User: The surface this nanobody covers spans helices, strands and the C-terminal tail of its target, a response regulator from Cystobacterineae.

Target: MARASWPCAEPERRSEAVAPRRILLVEDNVDILEAMRELLEEMGHLVEVSSDGVEGANRLLELRPDVALVDIGLPGIDGYEVARRVRSAPGGDDFYLIALTGYGGSETKAKVLAAGFDVHMVKPLSLSDLPRLVEQSRPAR

Starting binder: QVQLVESGGGLVQAGGSLRLSCAASGFTDSFYRAAWYRQAPGKEREWVAAIVTVGGITKYADSVKGRFTISRDNAKNTVYLQMNSLKPEDTAVYYCYVTEWGRYWGQGTQVTVSA

What holds them together?

Expert: Structures and binding changes alike are computer predictions here, not laboratory measurements. Numbering is sequential along each chain, without an antibody scheme. The binder's CDR1 and CDR2 cover the target helix bearing Leu113, while CDR3 lies across the target's Tyr96 and tail. The binder's Arg33 and Lys59 meet an acidic patch that includes target Asp93 and Asp118.

User: Does R33Q/R103H make this a weaker binder?

Expert: Yes, much weaker in the prediction, with no reliable pose. The binder's Arg33 forms salt bridges with target Asp93 and Asp118, while its Arg103 hydrogen-bonds to the backbone of target Asp94 and Arg138. Shorter, largely neutral replacements probably cannot do the same, though either could be responsible.

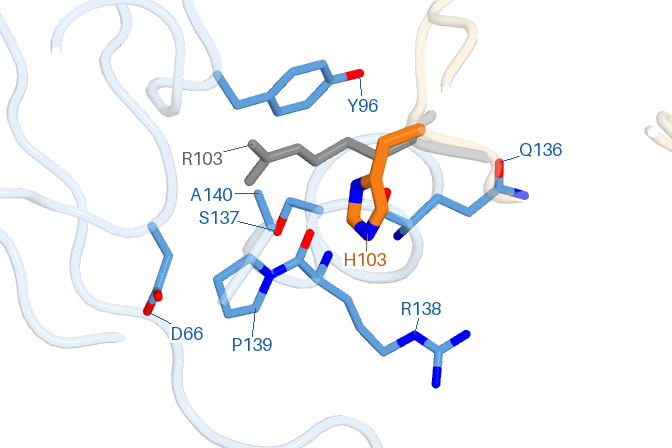
R103H laid onto the earlier pose near target Tyr96 and Arg138, with the old side chain gray, the new orange and the target blue. Here and below, any dashes link polar atoms that lie close in one sampled model; the text follows the consensus of the predictions, so the two can differ.

User: What does V52M/G102F do to affinity?

Expert: It lowers predicted affinity sharply, leaving the placement uncertain. The binder's Val52 rests against target Leu113, and its Gly102 backbone hydrogen-bonds to target Tyr96. Extra bulk might crowd either spot.

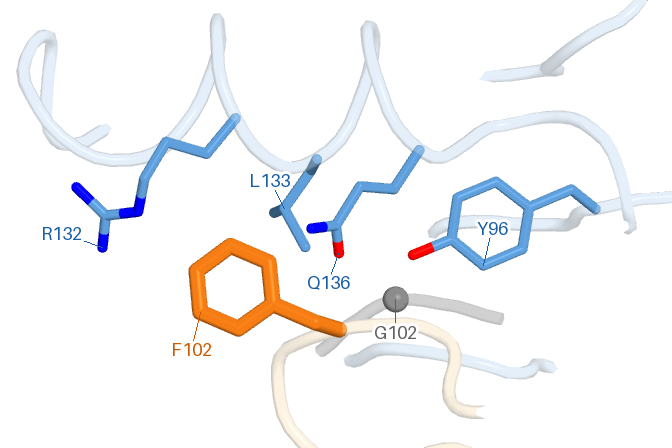
G102F beside target Tyr96, Arg132 and Leu133.

User: Briefly: F31Y and binding?

Expert: It improves predicted binding, and this design becomes the baseline. Either ring at this CDR1 position lies against target Ser106, Lys109 and Leu113. A hydroxyl may suit the partly polar surroundings, but the unchanged contacts do not explain the gain.

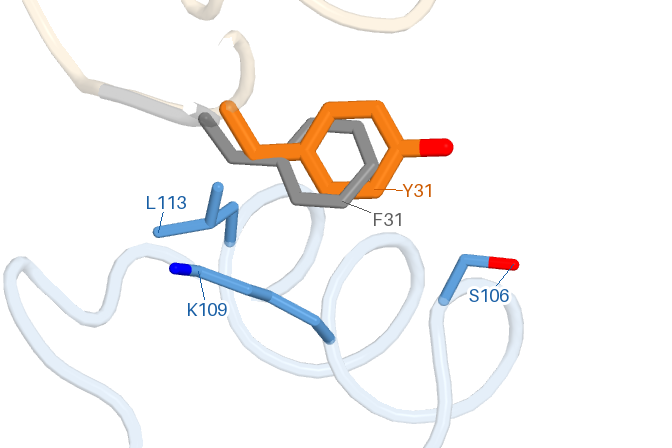
F31Y beside target Ser106, Lys109 and Leu113.

User: Should I expect G102I/Y104N to boost binding?

Expert: No, expect a steep decline, with no convincing pose. The binder's Tyr104 only grazes target Gln136, whereas its Gly102 bonds to target Tyr96. Both steps that enlarge this glycine fare badly, suggesting little room there, although neither changes it alone.

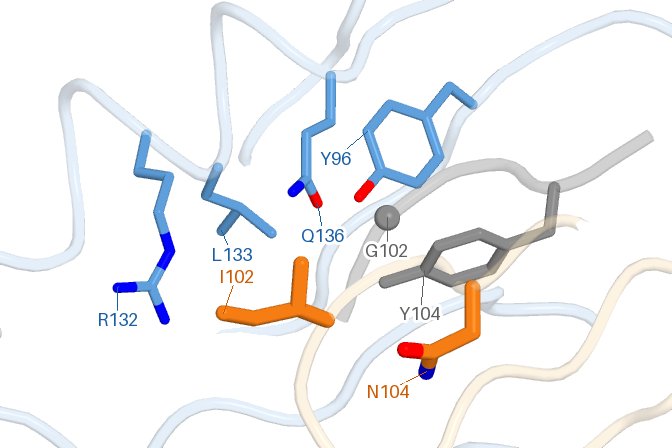
G102I/Y104N near target Tyr96 and Gln136.

User: Up, down or flat: how does Y32N affect binding?

Expert: Flat in the prediction, so the baseline stays. The binder's Tyr32 hardly reaches target Leu113, while asparagine nestles against it and hydrogen-bonds to the target's Asp118 backbone. However, target Lys109 loses its salt bridge with binder Asp29 and its packing with binder Tyr31, which may cancel the benefit.

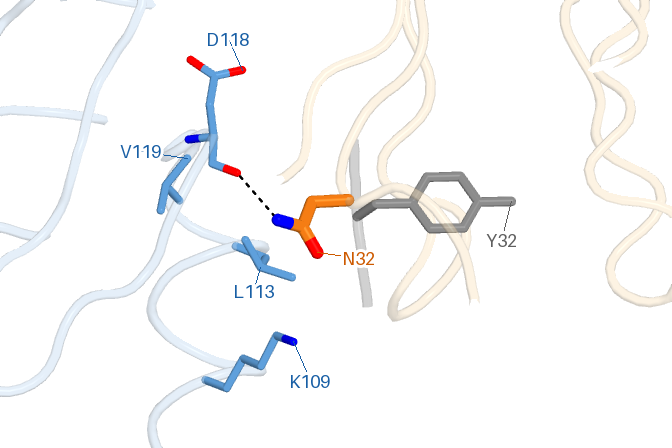
Y32N among target Lys109, Leu113 and Asp118.

User: I'm planning to introduce I57L/T99I. What happens to binding?

Expert: Predicted binding falls heavily, and no dependable pose emerges. The binder's Ile57 sits on target Ala114, while its Thr99 touches target Tyr96 and hydrogen-bonds to Asp118. Isoleucine lacks threonine's hydroxyl, a plausible cost beside an aspartate, but the reshaped side chain at 57 could also matter.

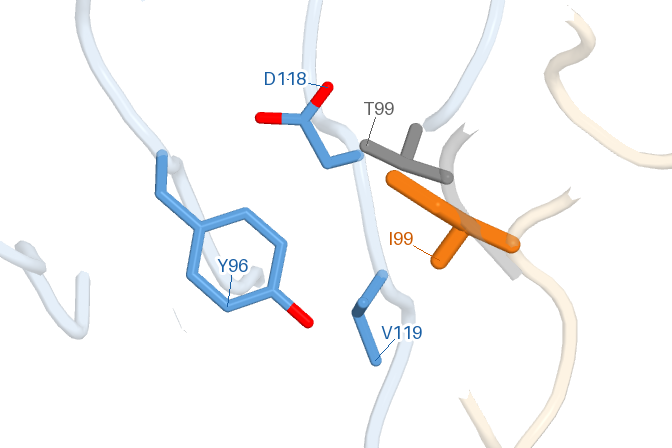
T99I beside target Tyr96 and Asp118.

User: Does Y32N/Y104F weaken binding?

Expert: It is predicted to be stronger, in fact, and both changes enter the baseline. The binder's Asn32 makes the same trade as before, its Phe104 gives up tyrosine's faint contact with target Gln136, and its Glu100 gains a backbone hydrogen bond to target Tyr96. Since Y32N alone is neutral, Y104F or the combination seems responsible, perhaps by letting CDR3 settle differently.

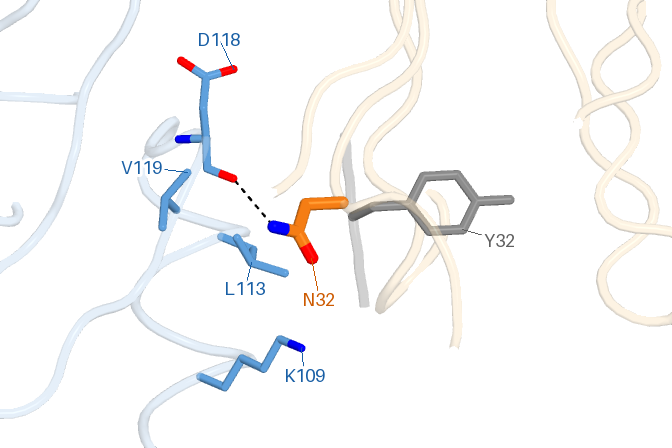
Y32N, from Y32N/Y104F, near target Leu113 and Asp118.

User: What does N32L do to affinity?

Expert: It greatly lowers predicted affinity. Leucine loses asparagine's hold on target Leu113 and the Asp118 backbone. Binder Arg33 also stops packing on that aspartate, though binder Tyr31 gains contact with target Lys109 and Leu113. Tyrosine manages without the hydrogen bond, so leucine's branched, nonpolar shape may itself fit poorly.

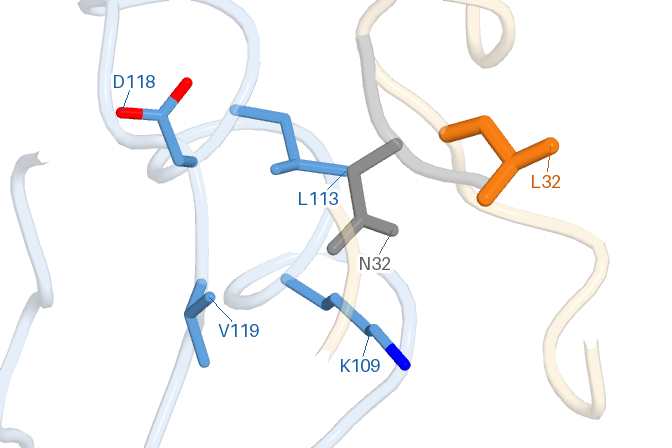
N32L near target Leu113 and Asp118.

User: Briefly: E100L and binding?

Expert: It severely impairs predicted binding. The backbone hydrogen bond from binder Glu100 to target Tyr96 disappears, and leucine merely brushes target Asp118 and Val119. Binder Thr99 also leaves Tyr96 and shifts its hydrogen bond to the Asp118 backbone, suggesting that leucine displaces this stretch of CDR3.

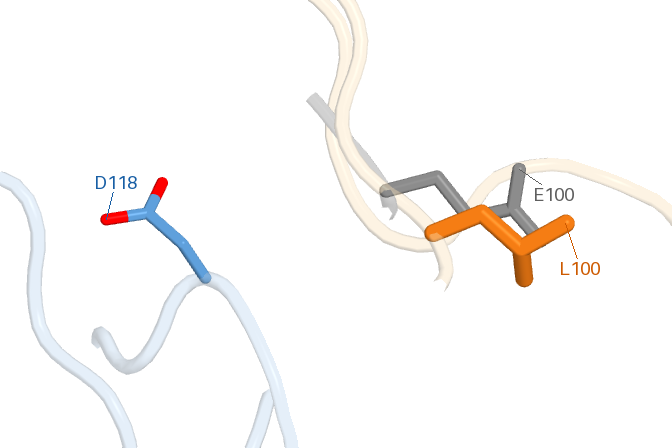
E100L beside target Asp118.

User: Should I expect K59L to boost binding?

Expert: No, expect a large drop, with the binder no longer reliably placed. Its Lys59, in CDR2, forms a salt bridge with target Asp93 and hydrogen-bonds to the target's Arg87 backbone. Leucine can do neither, which probably accounts for the loss.

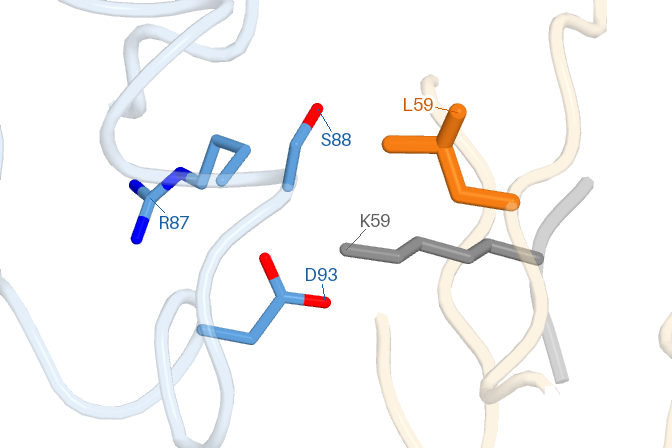
K59L near target Arg87, Ser88 and Asp93.

User: Up, down or flat for R33L?

Expert: Far down in the prediction, without a trustworthy pose. In the baseline, binder Arg33 lies against target Asp118 and forms a salt bridge with it. Leucine would relieve any repulsion from nearby target Arg87, but the ion pair appears to matter more, consistent with the step containing R33Q.

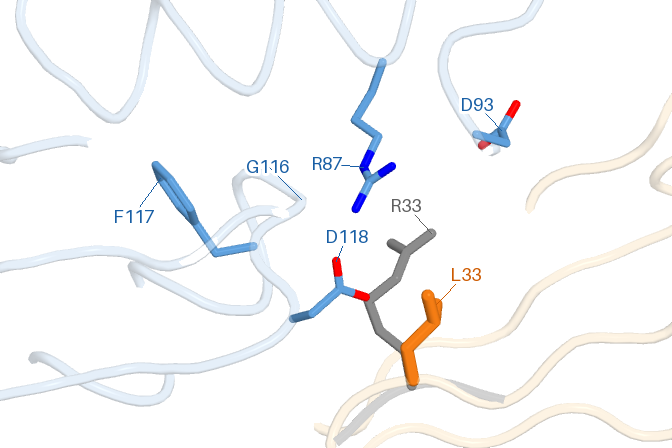
R33L laid onto the earlier pose near target Arg87, Asp93 and Asp118.

User: If I introduce V52G/I57L, what happens to binding?

Expert: Predicted binding decreases drastically. The binder's Val52 and Ile57 cover target Leu113 and Ala114, and neither replacement keeps a stable contact. CDR2 seems to lose its hydrophobic grip on the helix, though the two effects cannot be separated.

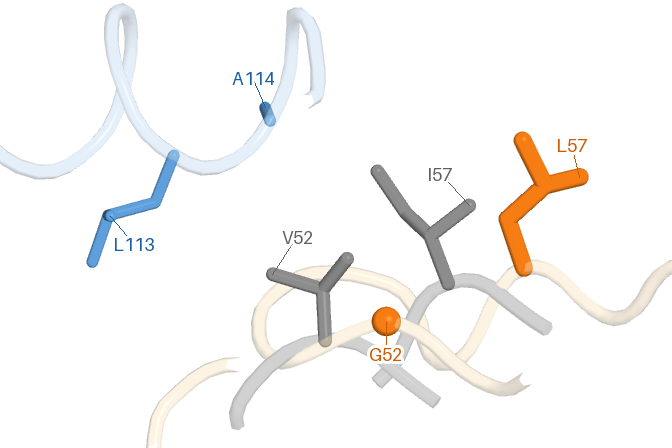
V52G/I57L near target Leu113 and Ala114.

User: Does G56N make it a weaker binder?

Expert: Not weaker, just about equivalent in the prediction, and the baseline stands. Neither residue at this CDR2 position engages the target consistently. Binder Arg33 and Trp101 lose packing on target Asp118 and Val119, respectively, at no evident cost.

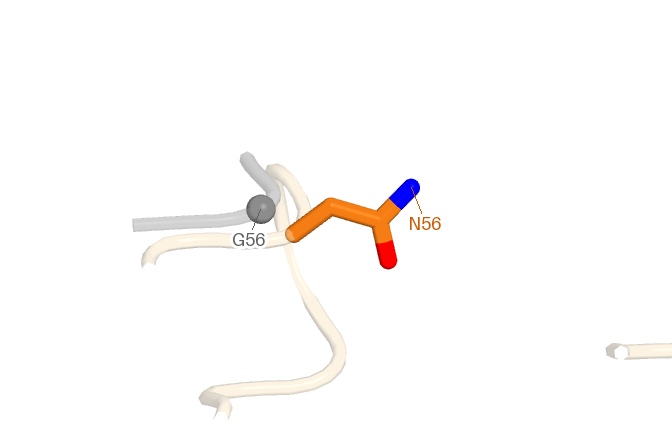
G56N, with no target residue close enough to draw.

User: What does E100G/W101L do to affinity?

Expert: It raises predicted affinity, making this the new baseline. Binder Gly100 keeps the backbone bond to target Tyr96. Binder Leu101 retains tryptophan's contacts with target Arg132 and Leu133 but gives up Val119, Met121 and Asp129.

Meanwhile, binder Gly102 gains a backbone-to-backbone hydrogen bond with target Arg132, and binder Arg103 switches from the target's Asp94 backbone to that of Asp66, nearing target Arg21. Smaller residues may let the loop reseat, but neither change can be credited alone.

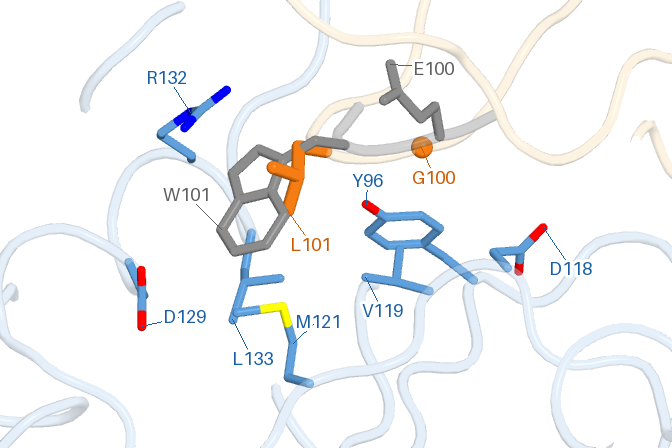
E100G/W101L near target Tyr96, Arg132 and Leu133.

User: Briefly: G56N on this baseline?

Expert: No meaningful effect is predicted, so glycine stays. Binder position 56 still makes no lasting target contact, and binder Arg33 again loses its packing on target Asp118.

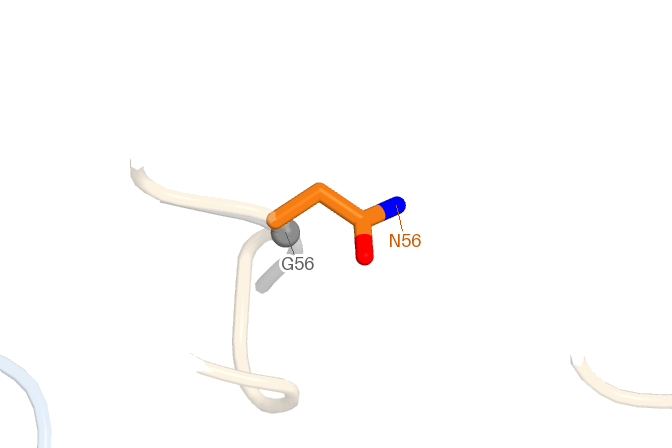
G56N on this baseline, with no target residue within drawing range.

User: Should I expect L101F to boost binding?

Expert: No, expect essentially no change, so leucine stays. Phenylalanine adds packing on target Val119, Met121 and Asp129 to that on Arg132 and Leu133. However, binder Gly102 and Arg103 lose backbone hydrogen bonds to target Arg132 and Glu135, respectively, which may offset the wider coverage.

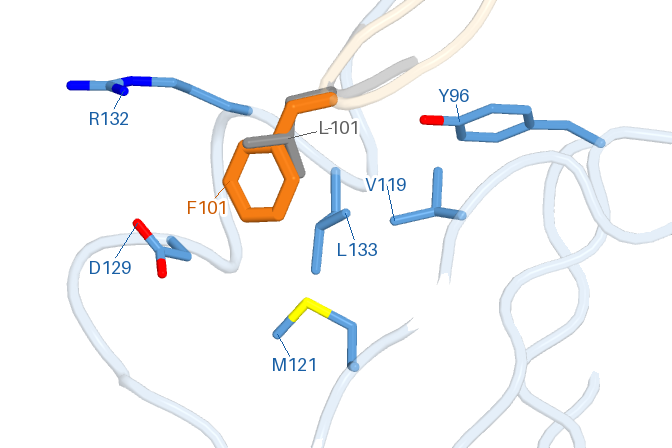
L101F among target Val119, Met121, Arg132 and Leu133.

User: Which design comes out best?

Expert: The one carrying F31Y/Y32N/E100G/W101L/Y104F. It is predicted to bind far better than the start, with a confidently modelled interface.

Final binder: QVQLVESGGGLVQAGGSLRLSCAASGFTDSYNRAAWYRQAPGKEREWVAAIVTVGGITKYADSVKGRFTISRDNAKNTVYLQMNSLKPEDTAVYYCYVTGLGRFWGQGTQVTVSA

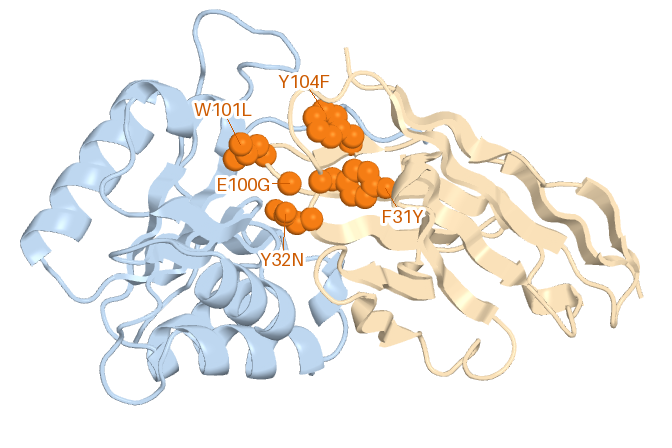
The final complex, with the target pale blue, the binder pale orange and the changed side chains as orange spheres.

User: What does this target want from a binder?

Expert: The predictions most clearly favor positive side chains at binder positions 33 and 59, facing target Asp118 and Asp93. The binder's framework residues Tyr37 and Trp47 also contact that acidic patch, though neither is varied.

Near the target's Leu113 helix, they favor binder Tyr31, with asparagine or tyrosine at 32. Compact hydrophobic Val52 and Ile57 look worth keeping, on evidence from paired changes, while position 56 tolerates glycine or asparagine.

In CDR3, the favored arrangement has Thr99 bonding to target Asp118, glycines at 100 and 102 offering their backbones to target Tyr96, leucine or phenylalanine at 101 covering target Arg132 and Leu133, and Arg103 along the tail, followed by Phe104. Much of this also rests on paired changes.

The predictions argue against leucine at binder positions 32, 33, 59 and 100, and probably against bulk at 102. Added hydrophobic surface appears a poor exchange for the salt bridges and backbone hydrogen bonds this target offers.